The binder, a nanobody, covered the C-terminal stretch of a nuclear transport factor 2 family protein from Actinomycetota, together with neighbouring loop and strand residues. On this surface a short helix runs into a tail that presents both backbone groups and hydrophobic side chains.

Target sequence: MGLETLQVHHRHPDSRWSTERSERARVAPVPTLPDGLSDHPARAASIASMTAVEAGNREEWLALFADDAVVQDPIGVSPLDPTGFGHRGKDAIASFYDSVIAPNVVRFAVRESWEAGVEVANVGRITTTMPDGTVVHTDGVFTYRLDDEGKVAALRAYWSIDRLTFG

Starting nanobody: QVKLQESGGGLVQPGESLTLSCAVSVRNFSRMLLGWYRQAPGKQREMVASINFSGITNYLDSVKGRFTVSRDNTKNTVKLQMNSLKPEDTAIYYCNAKEFKGYDLESYWGQGTQVTVSS

Modelled complex:
Amino acid sequence: MGLETLQVHHRHPDSRWSTERSERARVAPVPTLPDGLSDHPARAASIASMTAVEAGNREEWLALFADDAVVQDPIGVSPLDPTGFGHRGKDAIASFYDSVIAPNVVRFAVRESWEAGVEVANVGRITTTMPDGTVVHTDGVFTYRLDDEGKVAALRAYWSIDRLTFG
Amino acid sequence: QVKLQESGGGLVQPGESLTLSCAVSVRNFSRMLLGWYRQAPGKQREMVASINFSGITNYLDSVKGRFTVSRDNTKNTVKLQMNSLKPEDTAIYYCNAKEFKGYDLESYWGQGTQVTVSS
């Protein structure tokens, strides 16, 4: 399916969280972000990544990555990455998406975003709601590095299993 | 398999305290994510308190400051200290343990223990 409708999501002024509920059929807003962020290619890619994940847009999400990209989420040995080498290349990244992201409802809240070079570091929280209703909070730093073609070459997430919370 | 057994429920007056305890029969208790959920009649089950591998806790807003969750990895138990109980705390309380199995986070539940705070 191509674009269902061209949507410019207009928020009510002066609402931290809208007191007027969005209709079910409206396009979801972008992830929660601080005001006043400057334009930067890596930040734009990170916002596109979070937006695609929140919307469940698998093909849009995968299209952001370079063919030889790596996803380390989290960095290091974990149940999500038993070898700790990362999910490397589009096939492995697609497997990660299908296993870890796609089954769940994912929301992002970024409280700080810092750019440097071709990279961005977003400080925030990921809230994951699983099919059985379990809510998991993942607090950390989420970095994106672009290649020369403007694709995401590396997504690296600084968190650990022993810091997850439920709630 | 993983077995959870709650104890410590009962009938109390407003303002009184109860301690719930849950014995968890598992080999890898120190790697379990632990919590307490409750369900009042006609309501959805809600998380009340959770405690992760490192002892970091999280609480339902309405119980913060009154309830304290703790774990004892040598006795394979998780406890919920409930102080200043209110009638709205009346519910069946369930012990929950979660374990990573591959990419999945599998839940195990106790049978529940009734807490009733008279109104």

Residues were numbered sequentially along each chain, not by an antibody scheme. All structures and effects on binding were computed with a model, and none was measured. Each variant was built on and compared with the best design so far, termed the incumbent.

## Variant 1: I56Y

The CDR2 mutation I56Y lowered predicted affinity and was not kept. Ile56 had rested against target Arg163 and Thr165, whereas tyrosine contacted only Arg163, to which it also formed a hydrogen bond. The large ring may have fitted this spot less well than a smaller or more flexible side chain.

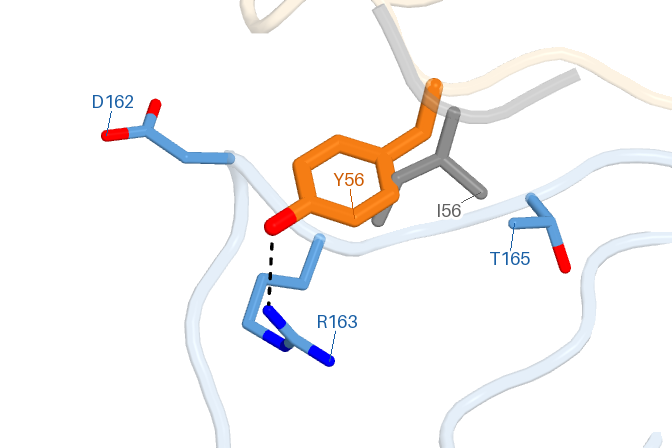
I56Y beside target Asp162, Arg163 and Thr165, with the old side chain in gray, the new one in orange and target residues in blue. The close-ups each come from a single predicted structure, whose polar contacts are dashed; the discussion ignores those that don't recur across predictions.

## Variant 2: L105I

With L105I in CDR3, predicted affinity fell, so leucine stayed. Leu105 had bridged target Met130 and Phe166, but isoleucine reached only Met130. Moving the branch point closer to the backbone probably withdrew hydrophobic surface from the phenylalanine ring.

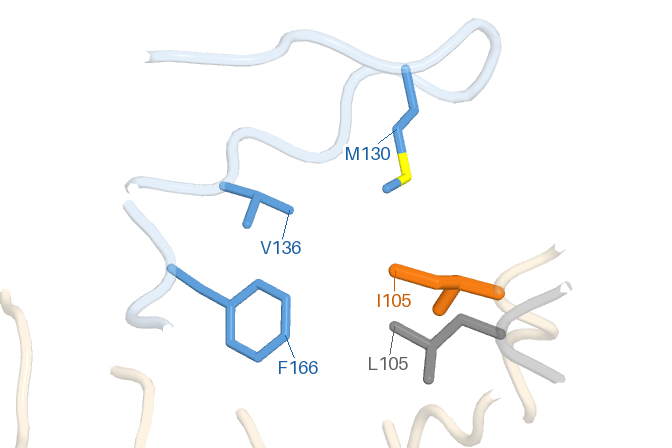
L105I with target Met130, Val136 and Phe166.

## Variant 3: N52D

N52D in CDR2 caused a steep fall in predicted affinity and was discarded. Asn52 had hydrogen-bonded to the backbone of target Asp162 and Leu164, and the variant could not be placed reliably on the target. Aspartate has a similar shape but lacks the amide's hydrogen-bond donor, and its charge was probably unwelcome near backbone carbonyls and Asp162.

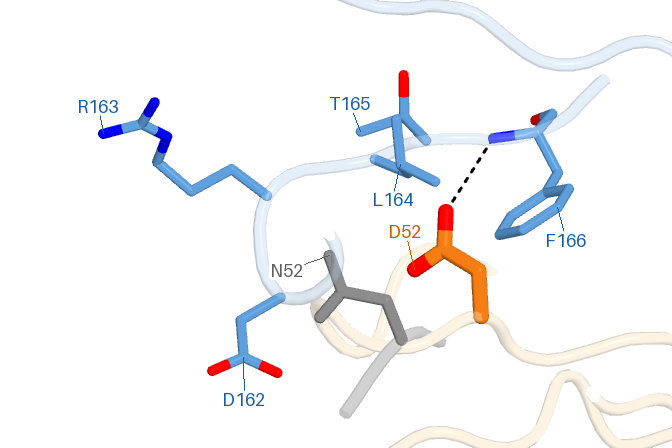
N52D alongside target residues Asp162 to Phe166.

## Variant 4: N58F

After N58F in CDR2, predicted affinity dropped sharply, leaving the starting design as the incumbent. Asn58 had formed a hydrogen bond with the backbone of target Phe166, which a phenyl ring cannot do. Either that loss or the added bulk could have been responsible, but no dependable binding geometry emerged to distinguish them.

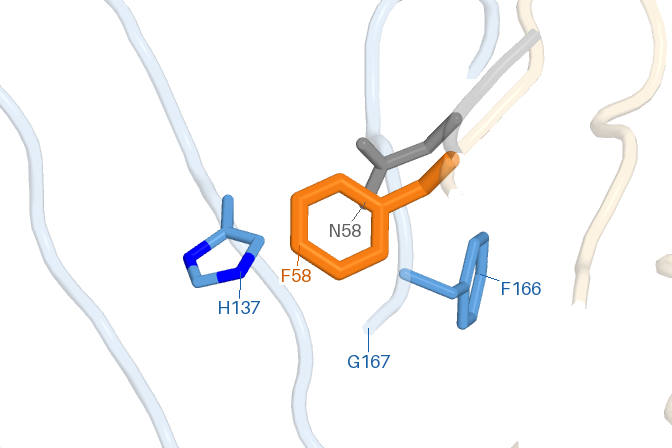
N58F near target His137, Phe166 and Gly167.

## Variant 5: F53E and F100L

Combining F53E in CDR2 with F100L in CDR3 greatly reduced predicted affinity, and neither was retained. Phe53 had lain against target Ile161 and Asp162, and Phe100 against target Pro79, Ile161 and Leu164. The variant's placement was uncertain. Glutamate may have repelled Asp162, or leucine may have underfilled the hydrophobic patch, but the effects could not be separated.

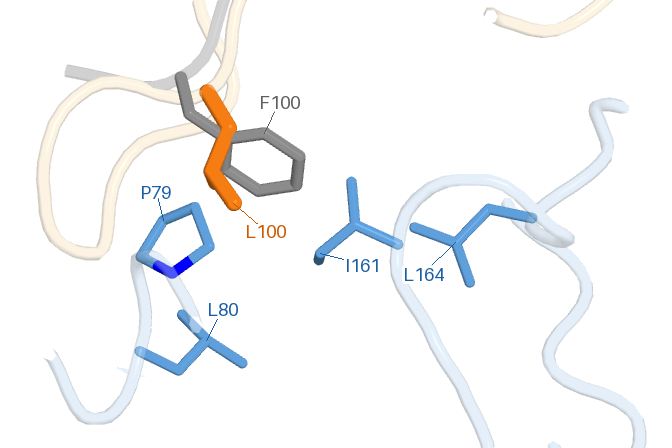
F100L among target Pro79, Leu80, Ile161 and Leu164.

## Variant 6: F53R and Y103P

F53R in CDR2 and Y103P in CDR3 together raised predicted affinity, and this variant became the incumbent. Arg53 preserved the packing against target Ile161 and Asp162 and added a salt bridge to Asp162. Tyr103 had touched target Leu80, Ser99 and Val100, of which proline kept only Ser99, and binder Lys98 lost its hydrogen bond to target Thr134. The new charge pair plausibly outweighed these losses, although proline may also have helped by stiffening the loop. Neither mutation was tested alone.

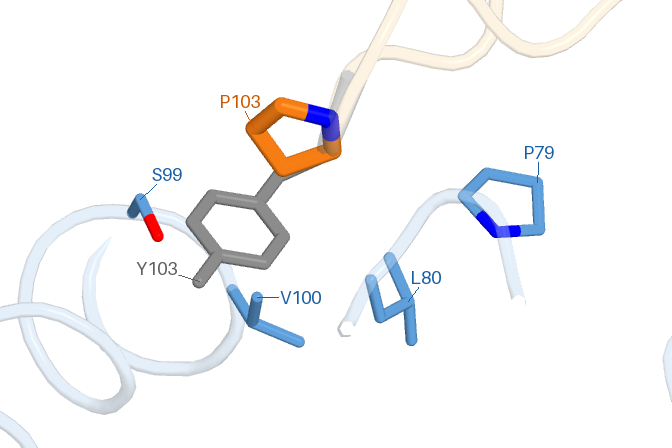
Y103P with target Pro79, Leu80, Ser99 and Val100, the previous binder superimposed on the new pose.

## Variant 7: S50L and I56A

When S50L and I56A were introduced into CDR2, predicted affinity fell heavily, and the pair was rejected. Leu50 contacted target Phe166 as serine had, while Ala56 lost isoleucine's marginal contacts with target Arg163 and Thr165. The nanobody also shifted: its Met47 left target Gly167, and its Ser54 and Asn58 lost their hydrogen bonds to the target backbone. Leucine's bulk may have pushed the tail away, though a contribution from alanine could not be excluded.

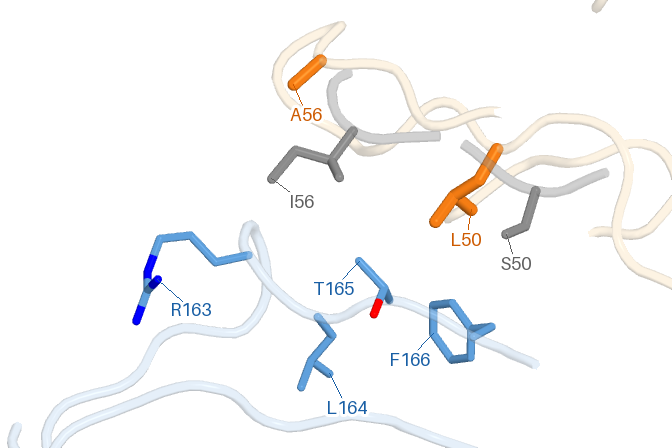
S50L and I56A beside target Arg163, Leu164, Thr165 and Phe166.

## Variant 8: N52K and F100M

N52K in CDR2 with F100M in CDR3 sent predicted affinity far below that of the incumbent, which stood. The model found no convincing arrangement for the complex. Lysine was probably too long to reproduce the bonds from Asn52 to the backbone of target Asp162 and Leu164. Losing the Phe100 ring from target Pro79, Ile161 and Leu164 may also have contributed.

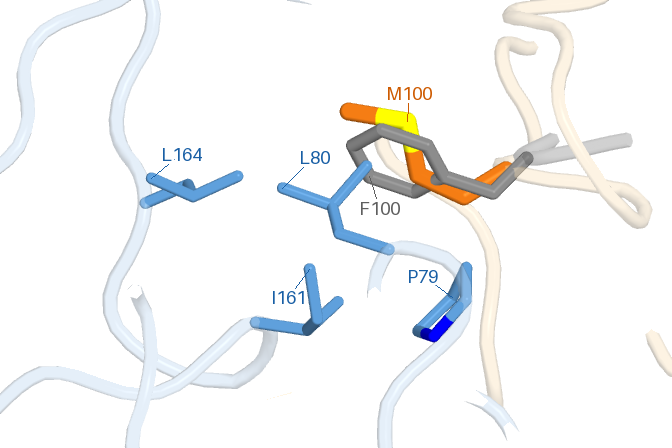
F100M with target Pro79, Leu80, Ile161 and Leu164, the variant superimposed on the earlier pose.

## Variant 9: L33Y

With L33Y in CDR1, predicted affinity rose sharply, and the mutation was carried forward. Leu33 had touched only target Phe166. Tyrosine kept that contact, extended to target Leu164 and hydrogen-bonded to the backbone of target Ile161, while binder Pro103 lost contact with target Ser99. The aromatic ring probably filled the space among the target's hydrophobic residues more completely.

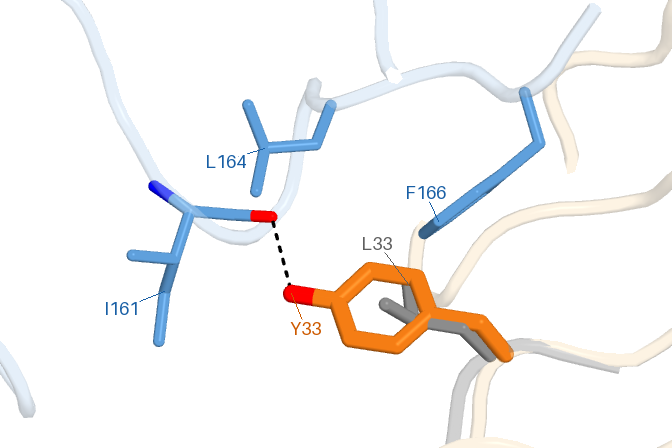
L33Y with target Ile161, Leu164 and Phe166.

## Variant 10: S54A

S54A in CDR2 left predicted affinity essentially unchanged and was not adopted. Ser54 had hydrogen-bonded to the backbone of target Asp162, and alanine did so through its own backbone, suggesting that the hydroxyl was dispensable. Binder Ile56 gained a contact with target Arg163 without evident benefit.

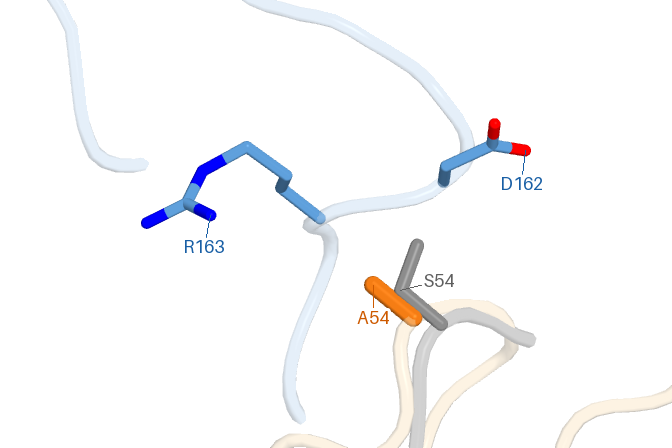
S54A next to target Asp162 and Arg163.

## Variant 11: Y33K and R53Q

Pairing Y33K in CDR1 with R53Q in CDR2 produced a large fall in predicted affinity, and both were dropped. The nanobody adopted a different pose. Lys33 still touched target Phe166 but bonded to the backbone of target Gly167, giving up tyrosine's contacts with Ile161 and Leu164. Gln53 lay against target Thr165 and bonded to the Phe166 backbone, with no salt bridge to Asp162. Removing the ring and the charge pair together may have loosened the hold on the short helix.

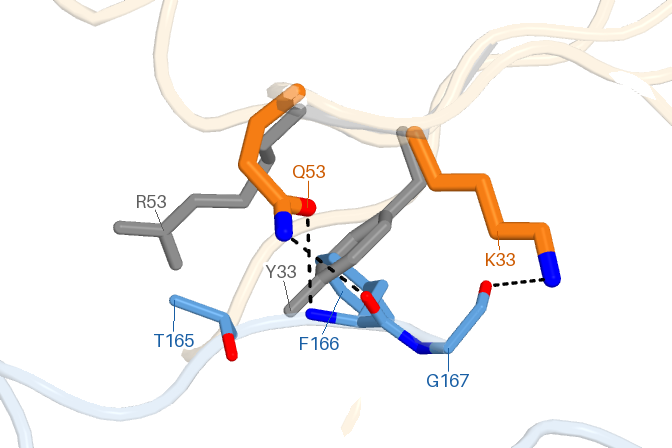
Y33K and R53Q with target Thr165, Phe166 and Gly167, the previous binder superimposed on the new pose.

## Variant 12: D104N

The CDR3 mutation D104N made no appreciable difference to predicted affinity, so aspartate remained. Neither side chain touched the target consistently, which may explain why removing the charge mattered little.

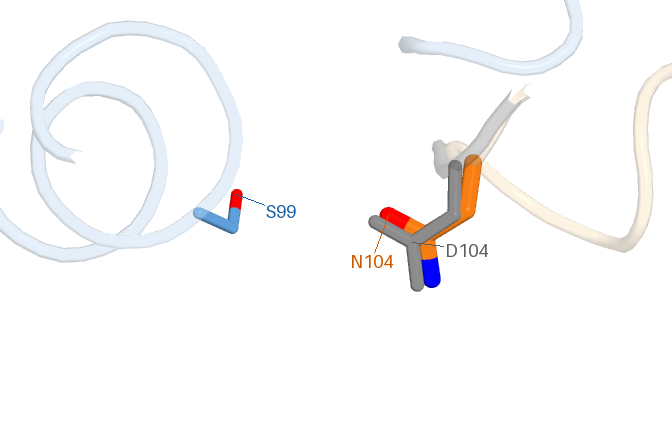
D104N shown with target Ser99.

## Variant 13: F100H

After F100H in CDR3, predicted affinity held steady, and the incumbent was retained. Histidine kept phenylalanine's contacts with target Pro79 and Ile161 but not with Leu164. A smaller, more polar aromatic ring appeared sufficient here.

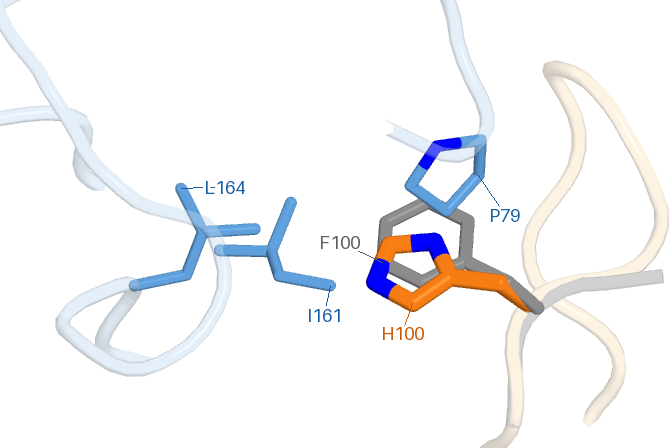
F100H with target Pro79, Ile161 and Leu164, the previous binder superimposed on the new pose.

## Variant 14: R31K and I56E

R31K in CDR1 and I56E in CDR2 left predicted affinity about level and were not carried forward. Binder position 31 made no lasting contact with either side chain. Glu56 exchanged isoleucine's contact with target Thr165 for packing and a salt bridge with target Arg163. Meanwhile, binder Asn52 lost its bond to the backbone of target Asp162, and binder Arg53 came off target Ile161. These losses may have cancelled the gain.

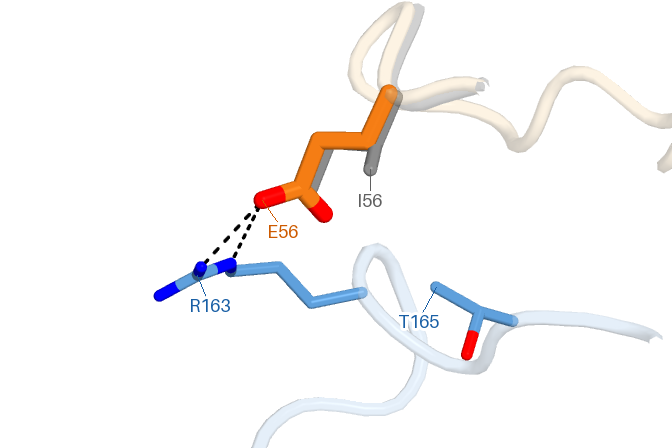
I56E with target Arg163 and Thr165.

## Variant 15: Y33T

Y33T in CDR1 lowered predicted affinity drastically, so tyrosine stayed. Threonine contacted target Phe166 but no longer reached Leu164 or the Ile161 backbone. A new contact between binder Ile56 and target Arg163 did not compensate. Like the original leucine, threonine seemed too small to span this site.

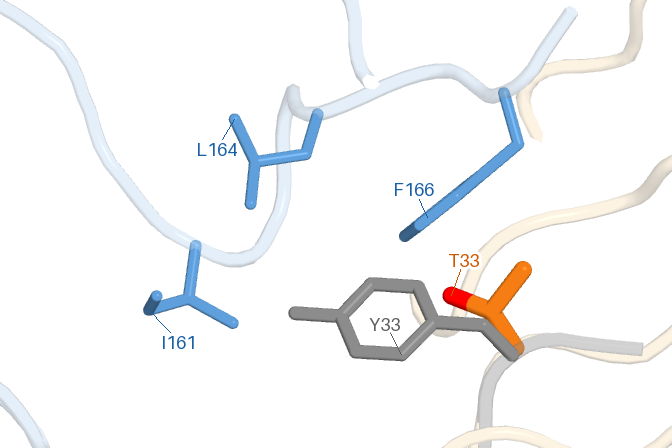
Y33T beside target Ile161, Leu164 and Phe166.

## Variant 16: I56V

With I56V in CDR2, predicted affinity scarcely moved, and isoleucine was kept. Both residues rested on target Thr165, so isoleucine's extra carbon apparently added little.

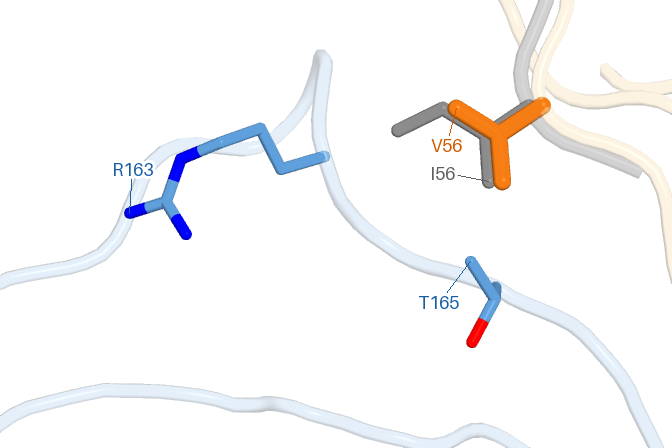
I56V near target Arg163 and Thr165.

## Variant 17: Y33F

Y33F in CDR1 roughly matched the incumbent in predicted affinity and did not replace it. Phenylalanine lacked tyrosine's hydrogen bond to the backbone of target Ile161 but packed against that residue as well as Leu164 and Phe166. This suggested that the benefit of Tyr33 came mainly from its ring rather than its hydroxyl.

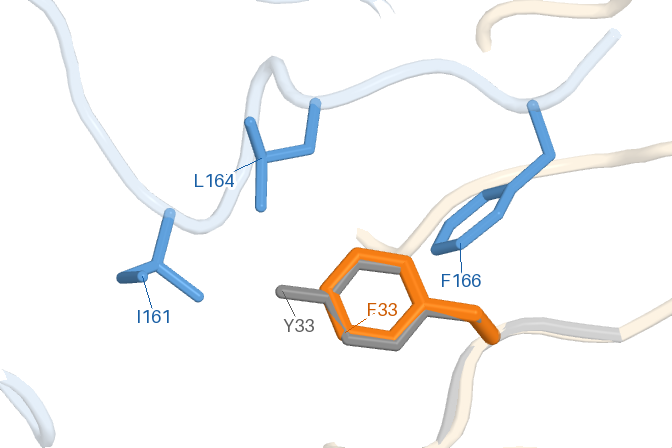
Y33F with target Ile161, Leu164 and Phe166, the previous binder superimposed on the new pose.

## Variant 18: P103D and D104W

The adjacent CDR3 mutations P103D and D104W had no clear effect on predicted affinity and were not kept. Where proline had only grazed target Pro79 and Leu80, Asp103 packed against target Leu80 and Val100 and hydrogen-bonded to target Ser99. Trp104, replacing a residue without stable contacts, reached the target's own Pro103, Asn104, Met130 and Pro131. Binder Ile56 also picked up target Arg163. The contacts did not explain why this broader interface brought no gain.

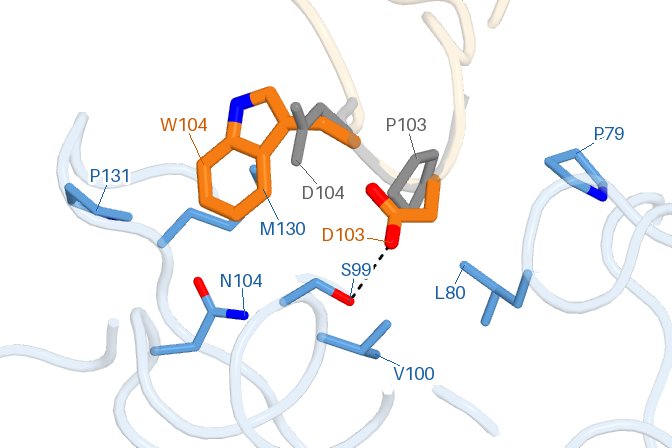
P103D and D104W with target Pro79, Leu80, Ser99, Val100, Asn104, Met130 and Pro131.

## The best design and the target's preferences

The best design carried L33Y, F53R and Y103P. Its interface was modelled with confidence, and its predicted affinity was far above that of the starting nanobody.

Final sequence: QVKLQESGGGLVQPGESLTLSCAVSVRNFSRMYLGWYRQAPGKQREMVASINRSGITNYLDSVKGRFTVSRDNTKNTVKLQMNSLKPEDTAIYYCNAKEFKGPDLESYWGQGTQVTVSS

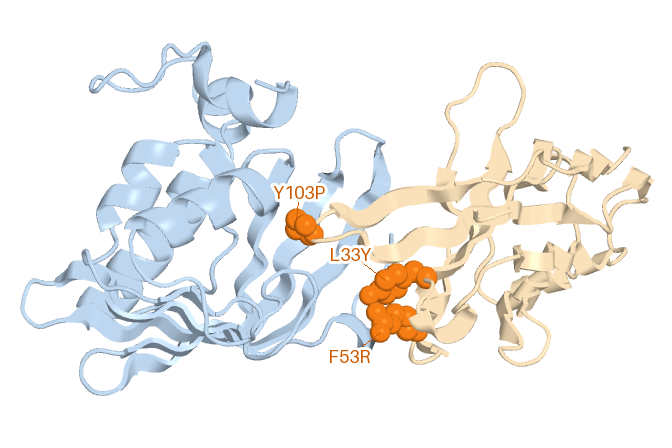
The whole final complex, with the target in pale blue, the binder in pale orange and side chains that differ from the start as orange spheres.

The predictions favored hydrophobic cover for target Ile161, Leu164 and Phe166. Binder position 33 provided this best with tyrosine or phenylalanine, position 100 accepted phenylalanine or histidine, and position 105 preferred leucine to isoleucine. In CDR2, the predictions favored asparagines at 52 and 58 to hydrogen-bond with the target backbone. Arginine at 53, opposite target Asp162, and a small residue at 50 also appeared favorable, although that evidence came from paired mutations, as did the case for proline at 103.

Binder positions 31, 54, 103 and 104 tolerated the changes tried, and position 56 accepted valine or glutamate. The modelled outcomes argued against a small residue at 33, aspartate at 52, tyrosine at 56 and phenylalanine at 58. Less directly, they also argued against bulk at 50, lysine at 33 or 52, and a negative charge at 53.